# Antibody Fv design against the exodeoxyribonuclease 7 small subunit

Target, the exodeoxyribonuclease 7 small subunit from Hahellaceae: MKLADFENTLQQLEGLVQKLERGDLSLDESLSVYEQGISLSRHCQQALQTAEQKVTLLSREAIAALQKSGDGKVPTPEEEAGR

Starting Fv, numbered sequentially along its heavy (H:) and light (L:) chains, with target residues left unprefixed: VH: EVQLQQSGPELVKPGASVKMSCKASGYTFTRRSMHWVKQKPGQGLEWIGYINPRNGNTKYNEKFKGKATLTSDKSSSTAYMELSSLTSEDSAVYYCARDSTFRYWGQGTLVTVSA VL: DIVMTQSPATLSVTPGDRVSLSCRASQSILDYLHWYRQKSHESPRLLIKYAKRLNSGIPSRFSGSGSGSDFTLSINSVEPEDVGVYYCQNDLGIPITFGSGTKLEIK

The predicted pose of the binder on its target:
């Protein structure tokens, strides 16, 4: 899931919560909205986990590149914070 | 048979306020929110907002904040909308509608703002 | 706000024609899209709910398709009583928004 898709999914989740709060859904409609909300929430969680893994990999590659360039210095977290 | 009966037409002057009603029957009034929709003559539909009669909670389209005020009375099963500081742009038919799919509509209340 | 774009603005047709009316949302609204027909001097009437579900009492010549951001209302064989303005409605989130309408006319 790309960043734009993640943001769209969050907007959809907000919309579903707003529908549940309105007080104009039947029981069947409320259950359908709730089920969709759970599904979207799982997709967001998976996308966040994937993004965290990518950030971790990029950080390891940056550290490895700096270690090859000479004196064994490890990048500080501040040098990585802008990604 | 769900019915939404709206109050009659209003002819009002600029700067005044008007309050219209939507009386519900055929269902438990507090179990469904009531929505309001504006339609200027020969034009499309604009959502104004809703009120949840169970707890009095409202949500408004930003365009209508400060213009419209939604209230309800559980004992009479009636929803109300008040429009303030009227201008010619407020001349329209105003509908109440119920349900998330707007399956039930009132007949509309015509408001004419004339100098 | 989610903008609903309907096209065409006007359709002039002959009875019996198959027609399609388009509705596009500015972002995905899943299947929370409803269609209405409004005849002159009447309240809107719900035709299709949740993009594809025919409302009770609506003739089977009406059908809906699409999901996400692109939706279509189809009339398999237009009848004279189908004259009116057709609106699509976003029902995902606040504010609720409508398209500008498609006017269906008989030639």
């Amino acid at each position: 899931m790309k960043l734009a898709d993640f943001e769209n999914t969050l907007q959809q989740l907000e919309g579903l919560v707003q529908k549940l709060e309105r007080g104009d859904l039947s029981l069947d409609e409320s259950l359908s909205v709730y089920e969709q909300g759970i599904s979207l929430s799982r997709h967001c969680q998976q996308a966040l986990q994937t993004a965290e893994q990518k950030v971790t990999l990029l950080s390891r590659e940056a550290i490895a590149a700096l270690q090859k360039s000479g004196d064994g210095k490890v990048p500080t977290p501040e040098e990585e914070a802008g990604r | 048979e769900v019915q939404l009966q709206q109050s009659g037409p209003e002819l009002v002057k600029p700067g005044a306020s008007v309050k219209m009603s939507c009386k519900a029957s055929g269902y438990t009034f507090t179990r469904r929110s009531m929505h309001w929709v504006k339609q200027k003559p020969g034009q499309g539909l604009e959502w104004i907002g809703y009120i949840n009669p169970r707890n009095g909670n409202t949500k408004y389209n930003e365009k209508f904040k400060g213009k419209a005020t939604l209230t309800s009375d559980k004992s009479s099963s009636t929803a109300y909308m008040e429009l303030s500081s009227l201008t010619s742009e407020d001349s329209a038919v105003y509908y109440c509608a119920r349900d998330s799919t707007f399956r039930y509509w009132g007949q509309g209340t015509l408001v004419t703002v004339s100098a | 706000d989610i903008v609903m774009t309907q096209s065409p603005a006007t359709l002039s047709v002959t009875p019996g024609d198959r027609v399609s009316l388009s509705c596009r949302a500015s972002q995905s609204i899943l299947d929370y899209l409803h269609w209405y027909r409004q005849k002159s001097h009447e309240s809107p009437r719900l035709l299709i709910k949740y993009a594809k579900r025919l409302n009770s009492g609506i003739p089977s010549r009406f059908s809906g398709s699409g999901s996400g951001s692109d939706f279509t209302l189809s009339i398999n064989s237009v009848e004279p009583e189908d004259v009116g303005v057709y609106y699509c409605q976003n029902d995902l989130g606040i504010p609720i928004t409508f398209g500008s309408g498609t006017k269906l006319e008989i030639k």

All structures and binding outcomes here were computational predictions, and none was measured.

## Round 1: L:L30I and L:D91E

With L:L30I and L:D91E, predicted binding to the target was lower. L:Leu30 in CDR-L1 had rested against Gln12, whereas isoleucine, which branches closer to the backbone, only grazed Gln12, Leu16, Gln36 and Leu40. In CDR-L3, the longer L:Glu91 kept the salt bridges to Lys19 and Arg22, but its backbone hydrogen bond moved from Lys19 to Arg22. Either looser packing or this shift could have been responsible. The starting Fv remained the working design.

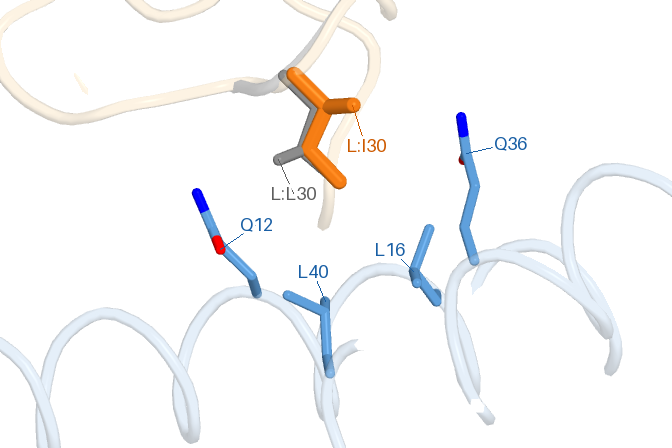
L:L30I is shown near Gln12, Leu16, Gln36 and Leu40, with the old side chain gray, the new one orange and the target's residues blue. These views use one predicted model apiece and draw its polar contacts as dashes; the text counts only contacts that most of the models share.

## Round 2: L:Y32A and L:L92S

Relative to the working design, L:Y32A and L:L92S made the predicted interaction much weaker. L:Tyr32 had covered Leu16, Lys19, Val33 and Gln36 and hydrogen-bonded to Gln36, while L:Leu92 had lain against Gln12, Gly15 and Leu16. The variant could not be placed reliably on the target. Shrinking both side chains probably removed too much of the surface that met the target's helices.

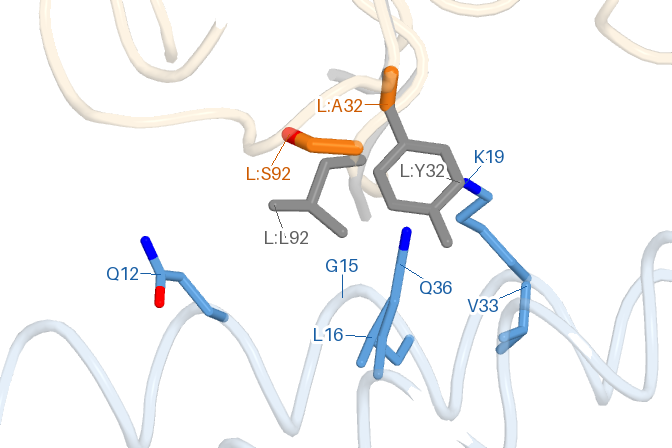
L:Y32A and L:L92S are shown with Gln12, Gly15, Leu16, Lys19, Val33 and Gln36.

## Round 3: L:L92F and L:I96F

For modelled binding, L:L92F with L:I96F was strongly detrimental. One ring replaced the leucine over Gly15, and the other replaced an isoleucine that had only brushed Arg22. No dependable bound structure emerged, so crowding by two rigid rings in CDR-L3 was only a possible explanation.

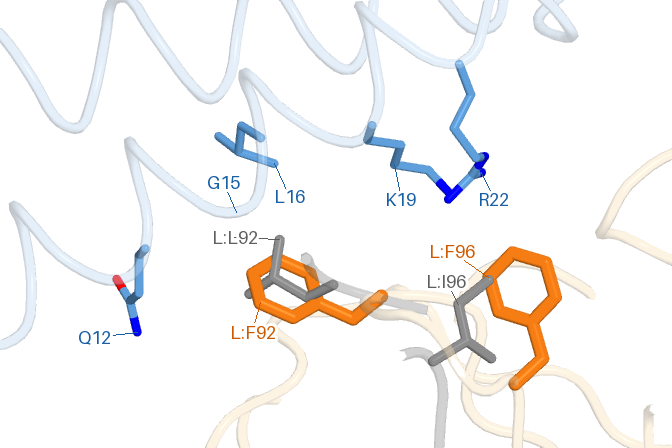
L:L92F and L:I96F are shown with Gln12, Gly15, Leu16, Lys19 and Arg22.

## Round 4: H:R31S and L:L92F

H:R31S and L:L92F were predicted to make the Fv bind worse. H:Ser31 skimmed Gly23 just as the arginine had, and L:Phe92 reached the same residues as leucine. Elsewhere, hydrogen bonds were lost between H:Ser33 and Gly23 and between L:Gln27 and Gln11. The ring may have nudged the Fv out of position, although its effect was not isolated.

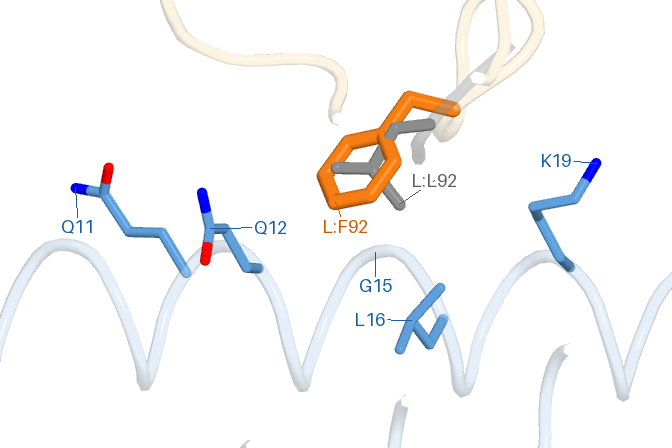
L:L92F is shown with Gln11, Gln12, Gly15, Leu16 and Lys19.

## Round 5: L:Q27H and L:G93D

Predicted binding under L:Q27H and L:G93D was essentially preserved. L:His27 gave up the glutamine's hydrogen bond to Gln11 and made only glancing contact with Asn8 and Gln11. L:Asp93, like the glycine before it, hardly met the target. Both positions appeared peripheral, and neither replacement was kept.

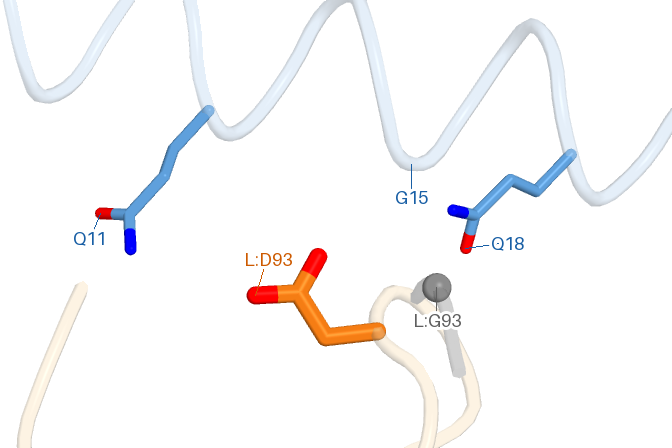
L:G93D is shown with Gln11, Gly15 and Gln18.

## Round 6: H:S33A and L:I96Y

With H:S33A and L:I96Y, computed binding was higher. H:Ser33 in CDR-H1 had hydrogen-bonded to the backbone of Arg22 and Gly23, where a target helix ran into a loop. Alanine instead nestled against Arg22 and bonded to Asp24 through its backbone, while H:Asn52 picked up the Arg22 backbone. L:Tyr96 added a hydrogen bond to Arg22 that isoleucine could not form.

These gains apparently outweighed losing the H:His35 bond to Asp24 and the L:Asp91 salt bridge to Arg22, along with H:Asp99 coming close to the like-charged Asp24. Both replacements entered the working design.

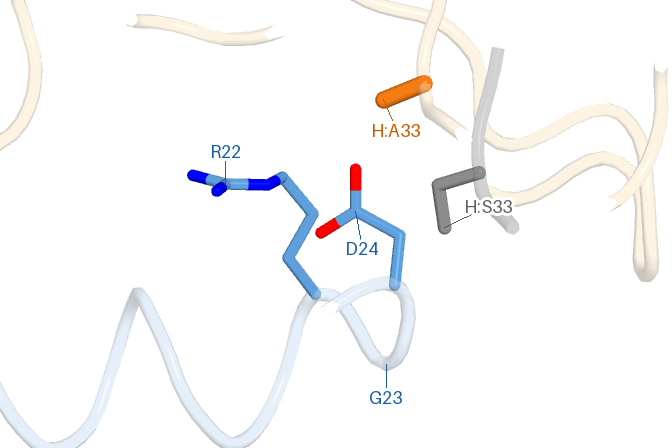
H:S33A is shown with Arg22, Gly23 and Asp24.

## Round 7: L:L30T and L:Y50F

Compared with the new working design, L:L30T and L:Y50F greatly weakened the predicted interaction. L:Leu30 had by then been lying against Gln12, Leu16 and Leu40, and L:Tyr50 in CDR-L2 had been in slight contact with Glu29. The variant's position on the target was uncertain. Short, polar threonine plausibly suited the leucine-lined patch poorly, but the missing tyrosine hydroxyl may also have mattered.

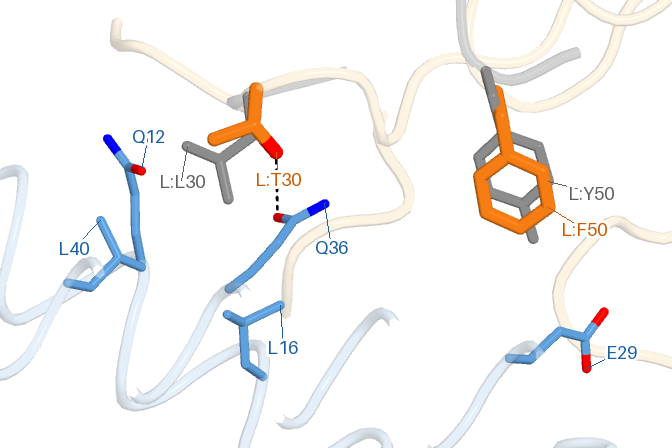
L:L30T and L:Y50F are shown with Gln12, Leu16, Glu29, Gln36 and Leu40.

## Round 8: H:Y50F and L:L30P

For predicted binding, H:Y50F with L:L30P was highly detrimental, and the complex could not be modelled with confidence. H:Tyr50 in CDR-H2 had leaned on Arg22, a contact that phenylalanine could in principle retain. Proline lacks leucine's reach and constrains the backbone, making it the likelier, though unproven, cause.

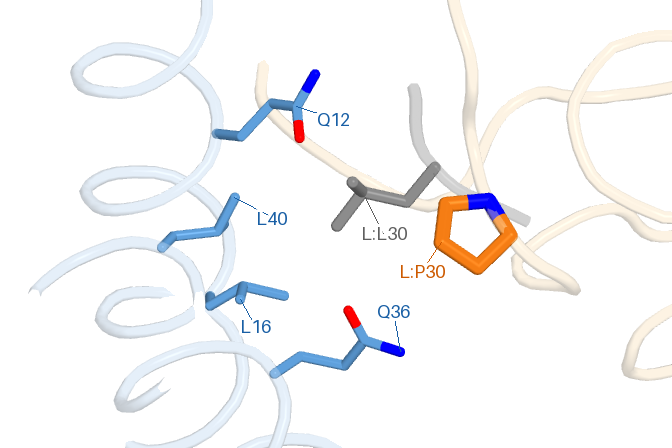
L:L30P is shown with Gln12, Leu16, Gln36 and Leu40.

## Round 9: H:N52D and L:Y32S

H:N52D and L:Y32S made the Fv bind worse in the model. Aspartate, lacking asparagine's amide donor, lost the bond to the Arg22 backbone and found no lasting partner. L:Ser32 hydrogen-bonded to Lys19 but surrendered the ring's packing on Leu16, Lys19 and Gln36 and its bond to Gln36. H:Ala33 also lost its hold on Arg22 and Asp24. New contacts, including a salt bridge from L:Lys49 to Glu29, apparently did not compensate.

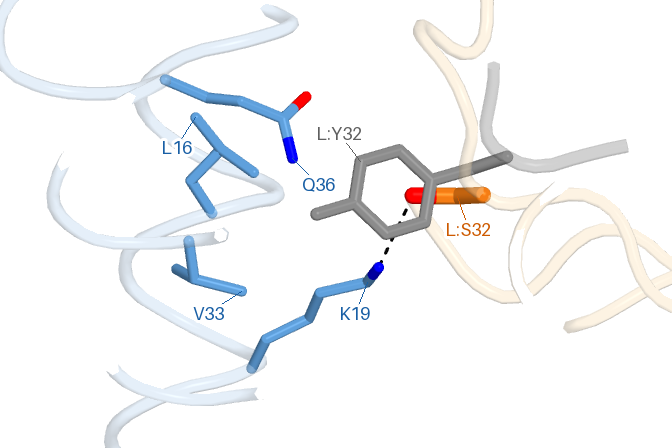
L:Y32S is shown with Leu16, Lys19, Val33 and Gln36.

## Round 10: L:S28Y and L:Y32H

Predicted binding under L:S28Y and L:Y32H was improved. L:Tyr28 traded hydrogen bonds to Gln12 for packing against it. L:His32 no longer covered Leu16, but stayed against Lys19 and hydrogen-bonded to both Lys19 and Gln36, while L:Leu30 gained contact with Gln36. Unlike alanine or serine, histidine retained a ring, and its two nitrogens seemed well suited to these polar neighbors. Both replacements were carried forward, with their separate contributions unknown.

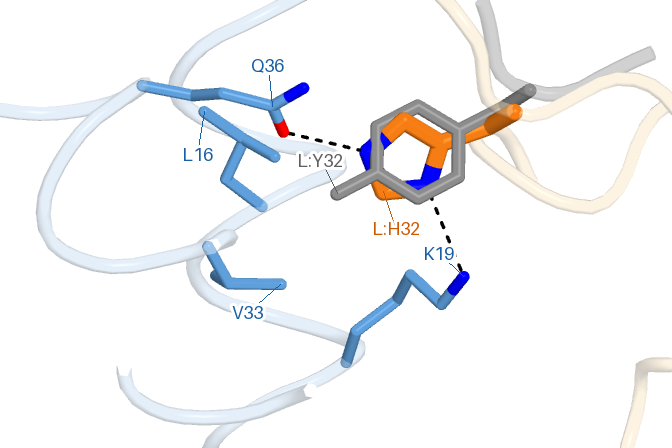
L:Y32H is shown with Leu16, Lys19, Val33 and Gln36.

## Round 11: H:A33V and L:Y50R

With H:A33V and L:Y50R, expected binding was about steady. Valine kept the alanine's contacts and added packing on Asp24. L:Tyr50 had been touching and hydrogen-bonding to Glu29, yet arginine bonded to the target's Ser32 and formed no salt bridge with the glutamate. A gain and a loss may have cancelled. The working design was unchanged.

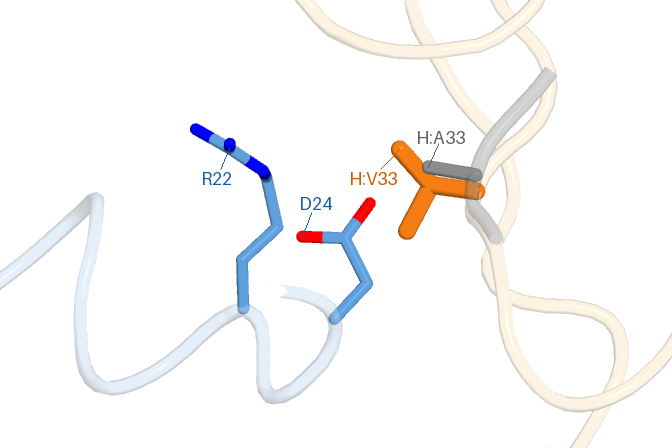
H:A33V is shown with Arg22 and Asp24.

## Round 12: L:Q27S and L:L30F

Relative to the working design, L:Q27S and L:L30F made the modelled interaction far weaker. Serine lost the bond to Gln11, and L:Phe30 left Gln12 to lie against Leu16, Gln36 and Leu40. Since the Gln11 bond had seemed dispensable in round 5, suspicion fell on the ring at L:30, although the contacts did not explain so large a drop.

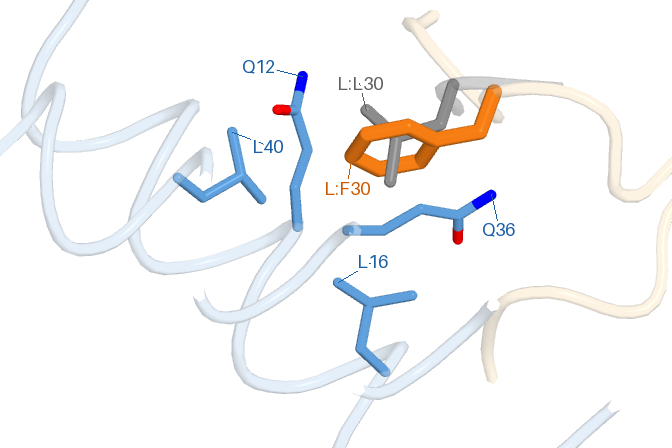
L:L30F is shown with Gln12, Leu16, Gln36 and Leu40.

## Round 13: H:T101A and L:Y96L

For predicted binding, H:T101A with L:Y96L was roughly neutral. Alanine gave up a marginal contact with Glu29, and leucine dropped the tyrosine's hydrogen bond to Arg22. H:His35 regained its bond to Asp24, and H:Ala33 exchanged its contacts with Arg22 and Asp24 for a backbone bond to Gly23. The target loop seemed to accept either arrangement, and the pair was not adopted.

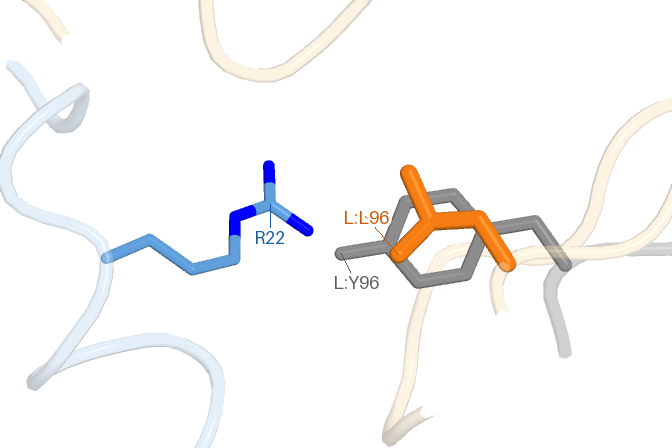
L:Y96L is shown with Arg22.

## Round 14: L:L30V and L:I94V

L:L30V and L:I94V were expected to make the Fv bind worse. Valine at L:30 still met Gln12 and Gln36 but fell short of Leu16, which L:His32 now touched. At L:94, both side chains only brushed Gln18. The loss of leucine's nonpolar contact with Leu16 was the more plausible cause.

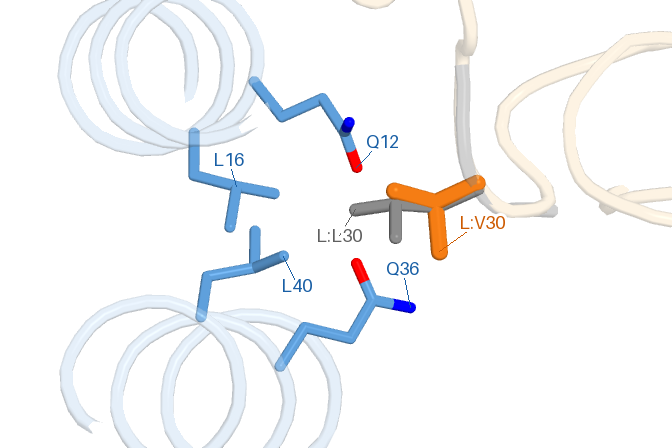
L:L30V is shown with Gln12, Leu16, Gln36 and Leu40.

## Round 15: H:R32K and L:L92Q

Computed binding under H:R32K and L:L92Q was impaired. Lysine preserved the arginine's hydrogen bond to the Asp24 backbone. L:Gln92 stayed against Gln12 and bonded to its backbone, but no longer covered Gly15 and Leu16. A polar amide was probably a poor substitute on this nonpolar patch, and the result was worse even though H:Asp99 no longer sat close to Asp24.

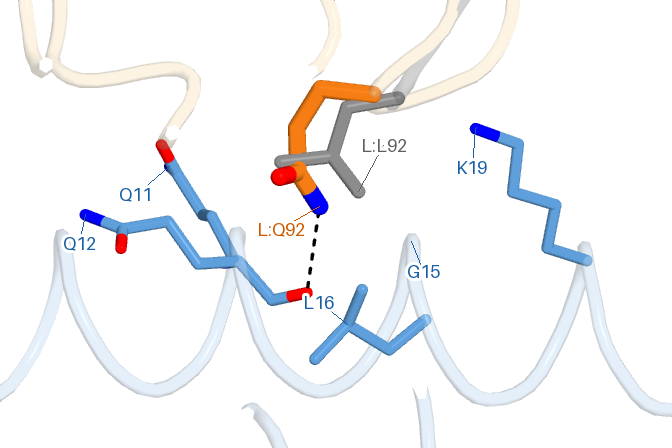
L:L92Q is shown with Gln11, Gln12, Gly15, Leu16 and Lys19.

## Round 16: H:D99G and L:Y96L

With H:D99G and L:Y96L, predicted binding was higher. Glycine removed the CDR-H3 carboxylate that had sat beside the equally negative Asp24. Leucine again gave up the bond to Arg22, and H:His35 again bonded to Asp24. H:Ala33 shifted its packing from Arg22 to Asp24, and H:Ser100 now bonded to Arg22 through its backbone. Because L:Y96L had been part of a neutral pair in round 13, relief of charge repulsion was the likely benefit, though H:D99G was never tried alone. Both joined the working design.

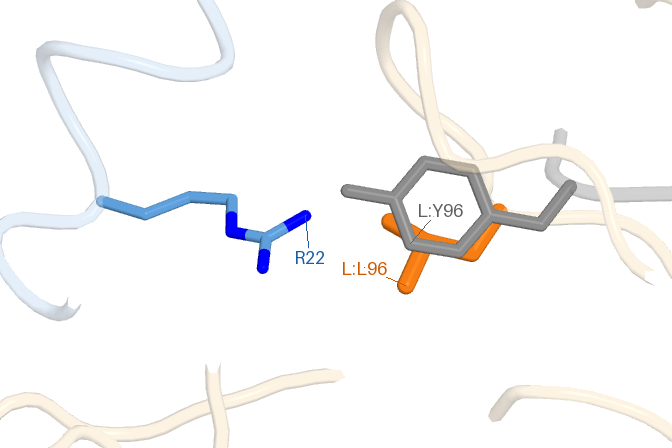
L:Y96L is shown beside Arg22.

## Round 17: L:Y28H and L:D91Q

Against the updated working design, L:Y28H and L:D91Q made the predicted interaction weaker. L:His28 offered a backbone hydrogen bond to Gln12 in place of tyrosine's packing, and L:Leu30 lost contact with Gln36. Neutral L:Gln91 still hydrogen-bonded to Lys19 and Arg22 but could form neither salt bridge. Losing the charge that complemented these basic residues probably contributed.

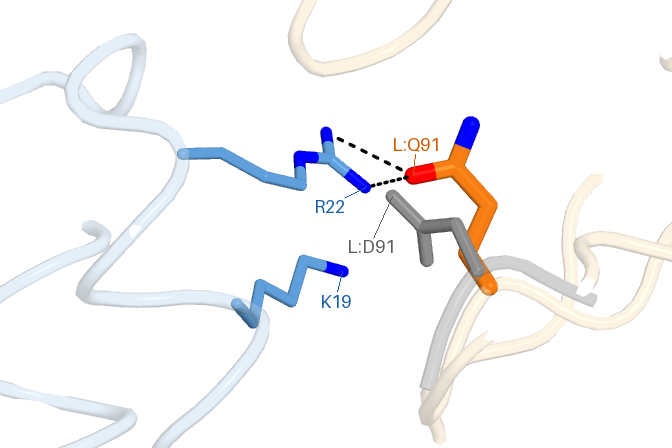
L:D91Q is shown with Lys19 and Arg22.

## Round 18: H:R32T and L:L92Y

For modelled binding, H:R32T with L:L92Y was severely detrimental. Threonine scarcely reached Asp24, against which the long, positive arginine had packed. L:Tyr92 kept all of leucine's partners and added a bond to the Gln12 backbone, while neighboring L:Asp91 stopped packing on Lys19. Poorer cover of Asp24 and extra bulk over Gly15 were both plausible causes, but the contacts did not account for the size of the loss.

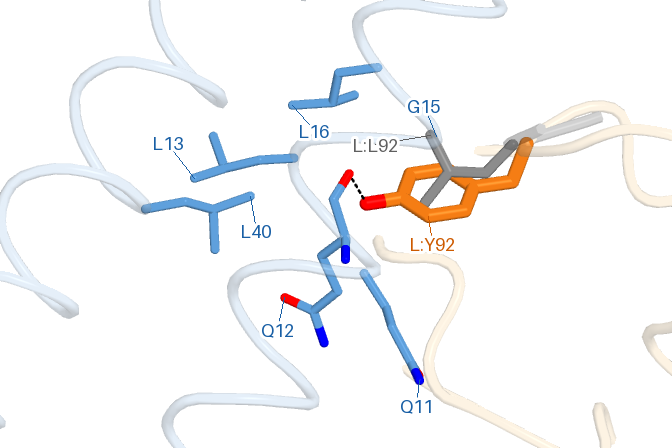
L:L92Y is shown with Gln11, Gln12, Leu13, Gly15, Leu16 and Leu40.

## Final design

The best design came from round 16 and carried H:S33A, H:D99G, L:S28Y, L:Y32H and L:I96L. It was predicted to bind far better than the starting Fv, with a confidently modelled interface.

Final sequence: VH: EVQLQQSGPELVKPGASVKMSCKASGYTFTRRAMHWVKQKPGQGLEWIGYINPRNGNTKYNEKFKGKATLTSDKSSSTAYMELSSLTSEDSAVYYCARGSTFRYWGQGTLVTVSA VL: DIVMTQSPATLSVTPGDRVSLSCRASQYILDHLHWYRQKSHESPRLLIKYAKRLNSGIPSRFSGSGSGSDFTLSINSVEPEDVGVYYCQNDLGIPLTFGSGTKLEIK

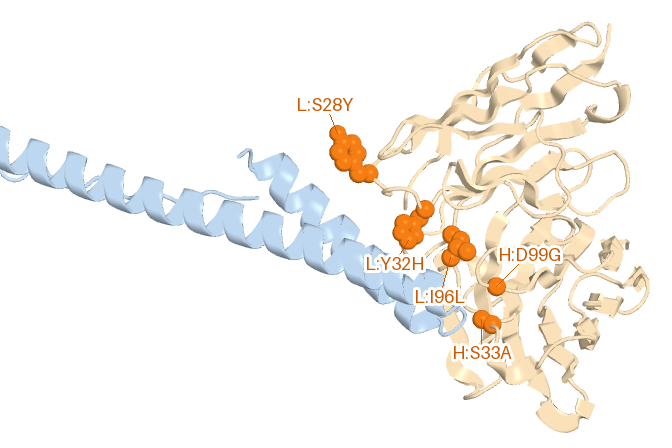
The whole final complex is shown with the target pale blue, the binder pale orange and the side chains that differ from the start as orange spheres.

## What the predictions favored

Because replacements came in pairs, these preferences were inferences. On the helical face formed by Gln12, Gly15, Leu16 and Gln36, the predictions favored leucine at both L:30 and L:92. Every variant that changed either one fared worse, whether the substitute was smaller, branched differently, polar or aromatic. A ring able to hydrogen-bond, histidine or tyrosine, suited L:32 between Lys19 and Gln36, whereas alanine and serine appeared only in losing pairs. Tyrosine at L:28 supplied packing on Gln12.

The charged region favored aspartate at L:91, opposite Lys19 and Arg22, over glutamate or glutamine. H:Asn52 donated a hydrogen bond to the Arg22 backbone, H:Tyr50 lay against that residue, and L:Tyr50 and H:Ser100 bonded to Glu29. Around Asp24, the predictions favored H:Arg32, a small nonpolar side chain at H:33, a hydrogen bond from H:His35 and no negative charge at H:99. The main things to avoid were disturbing the two leucines, stripping the ring from L:32, neutralizing L:91 and placing an acid beside Asp24.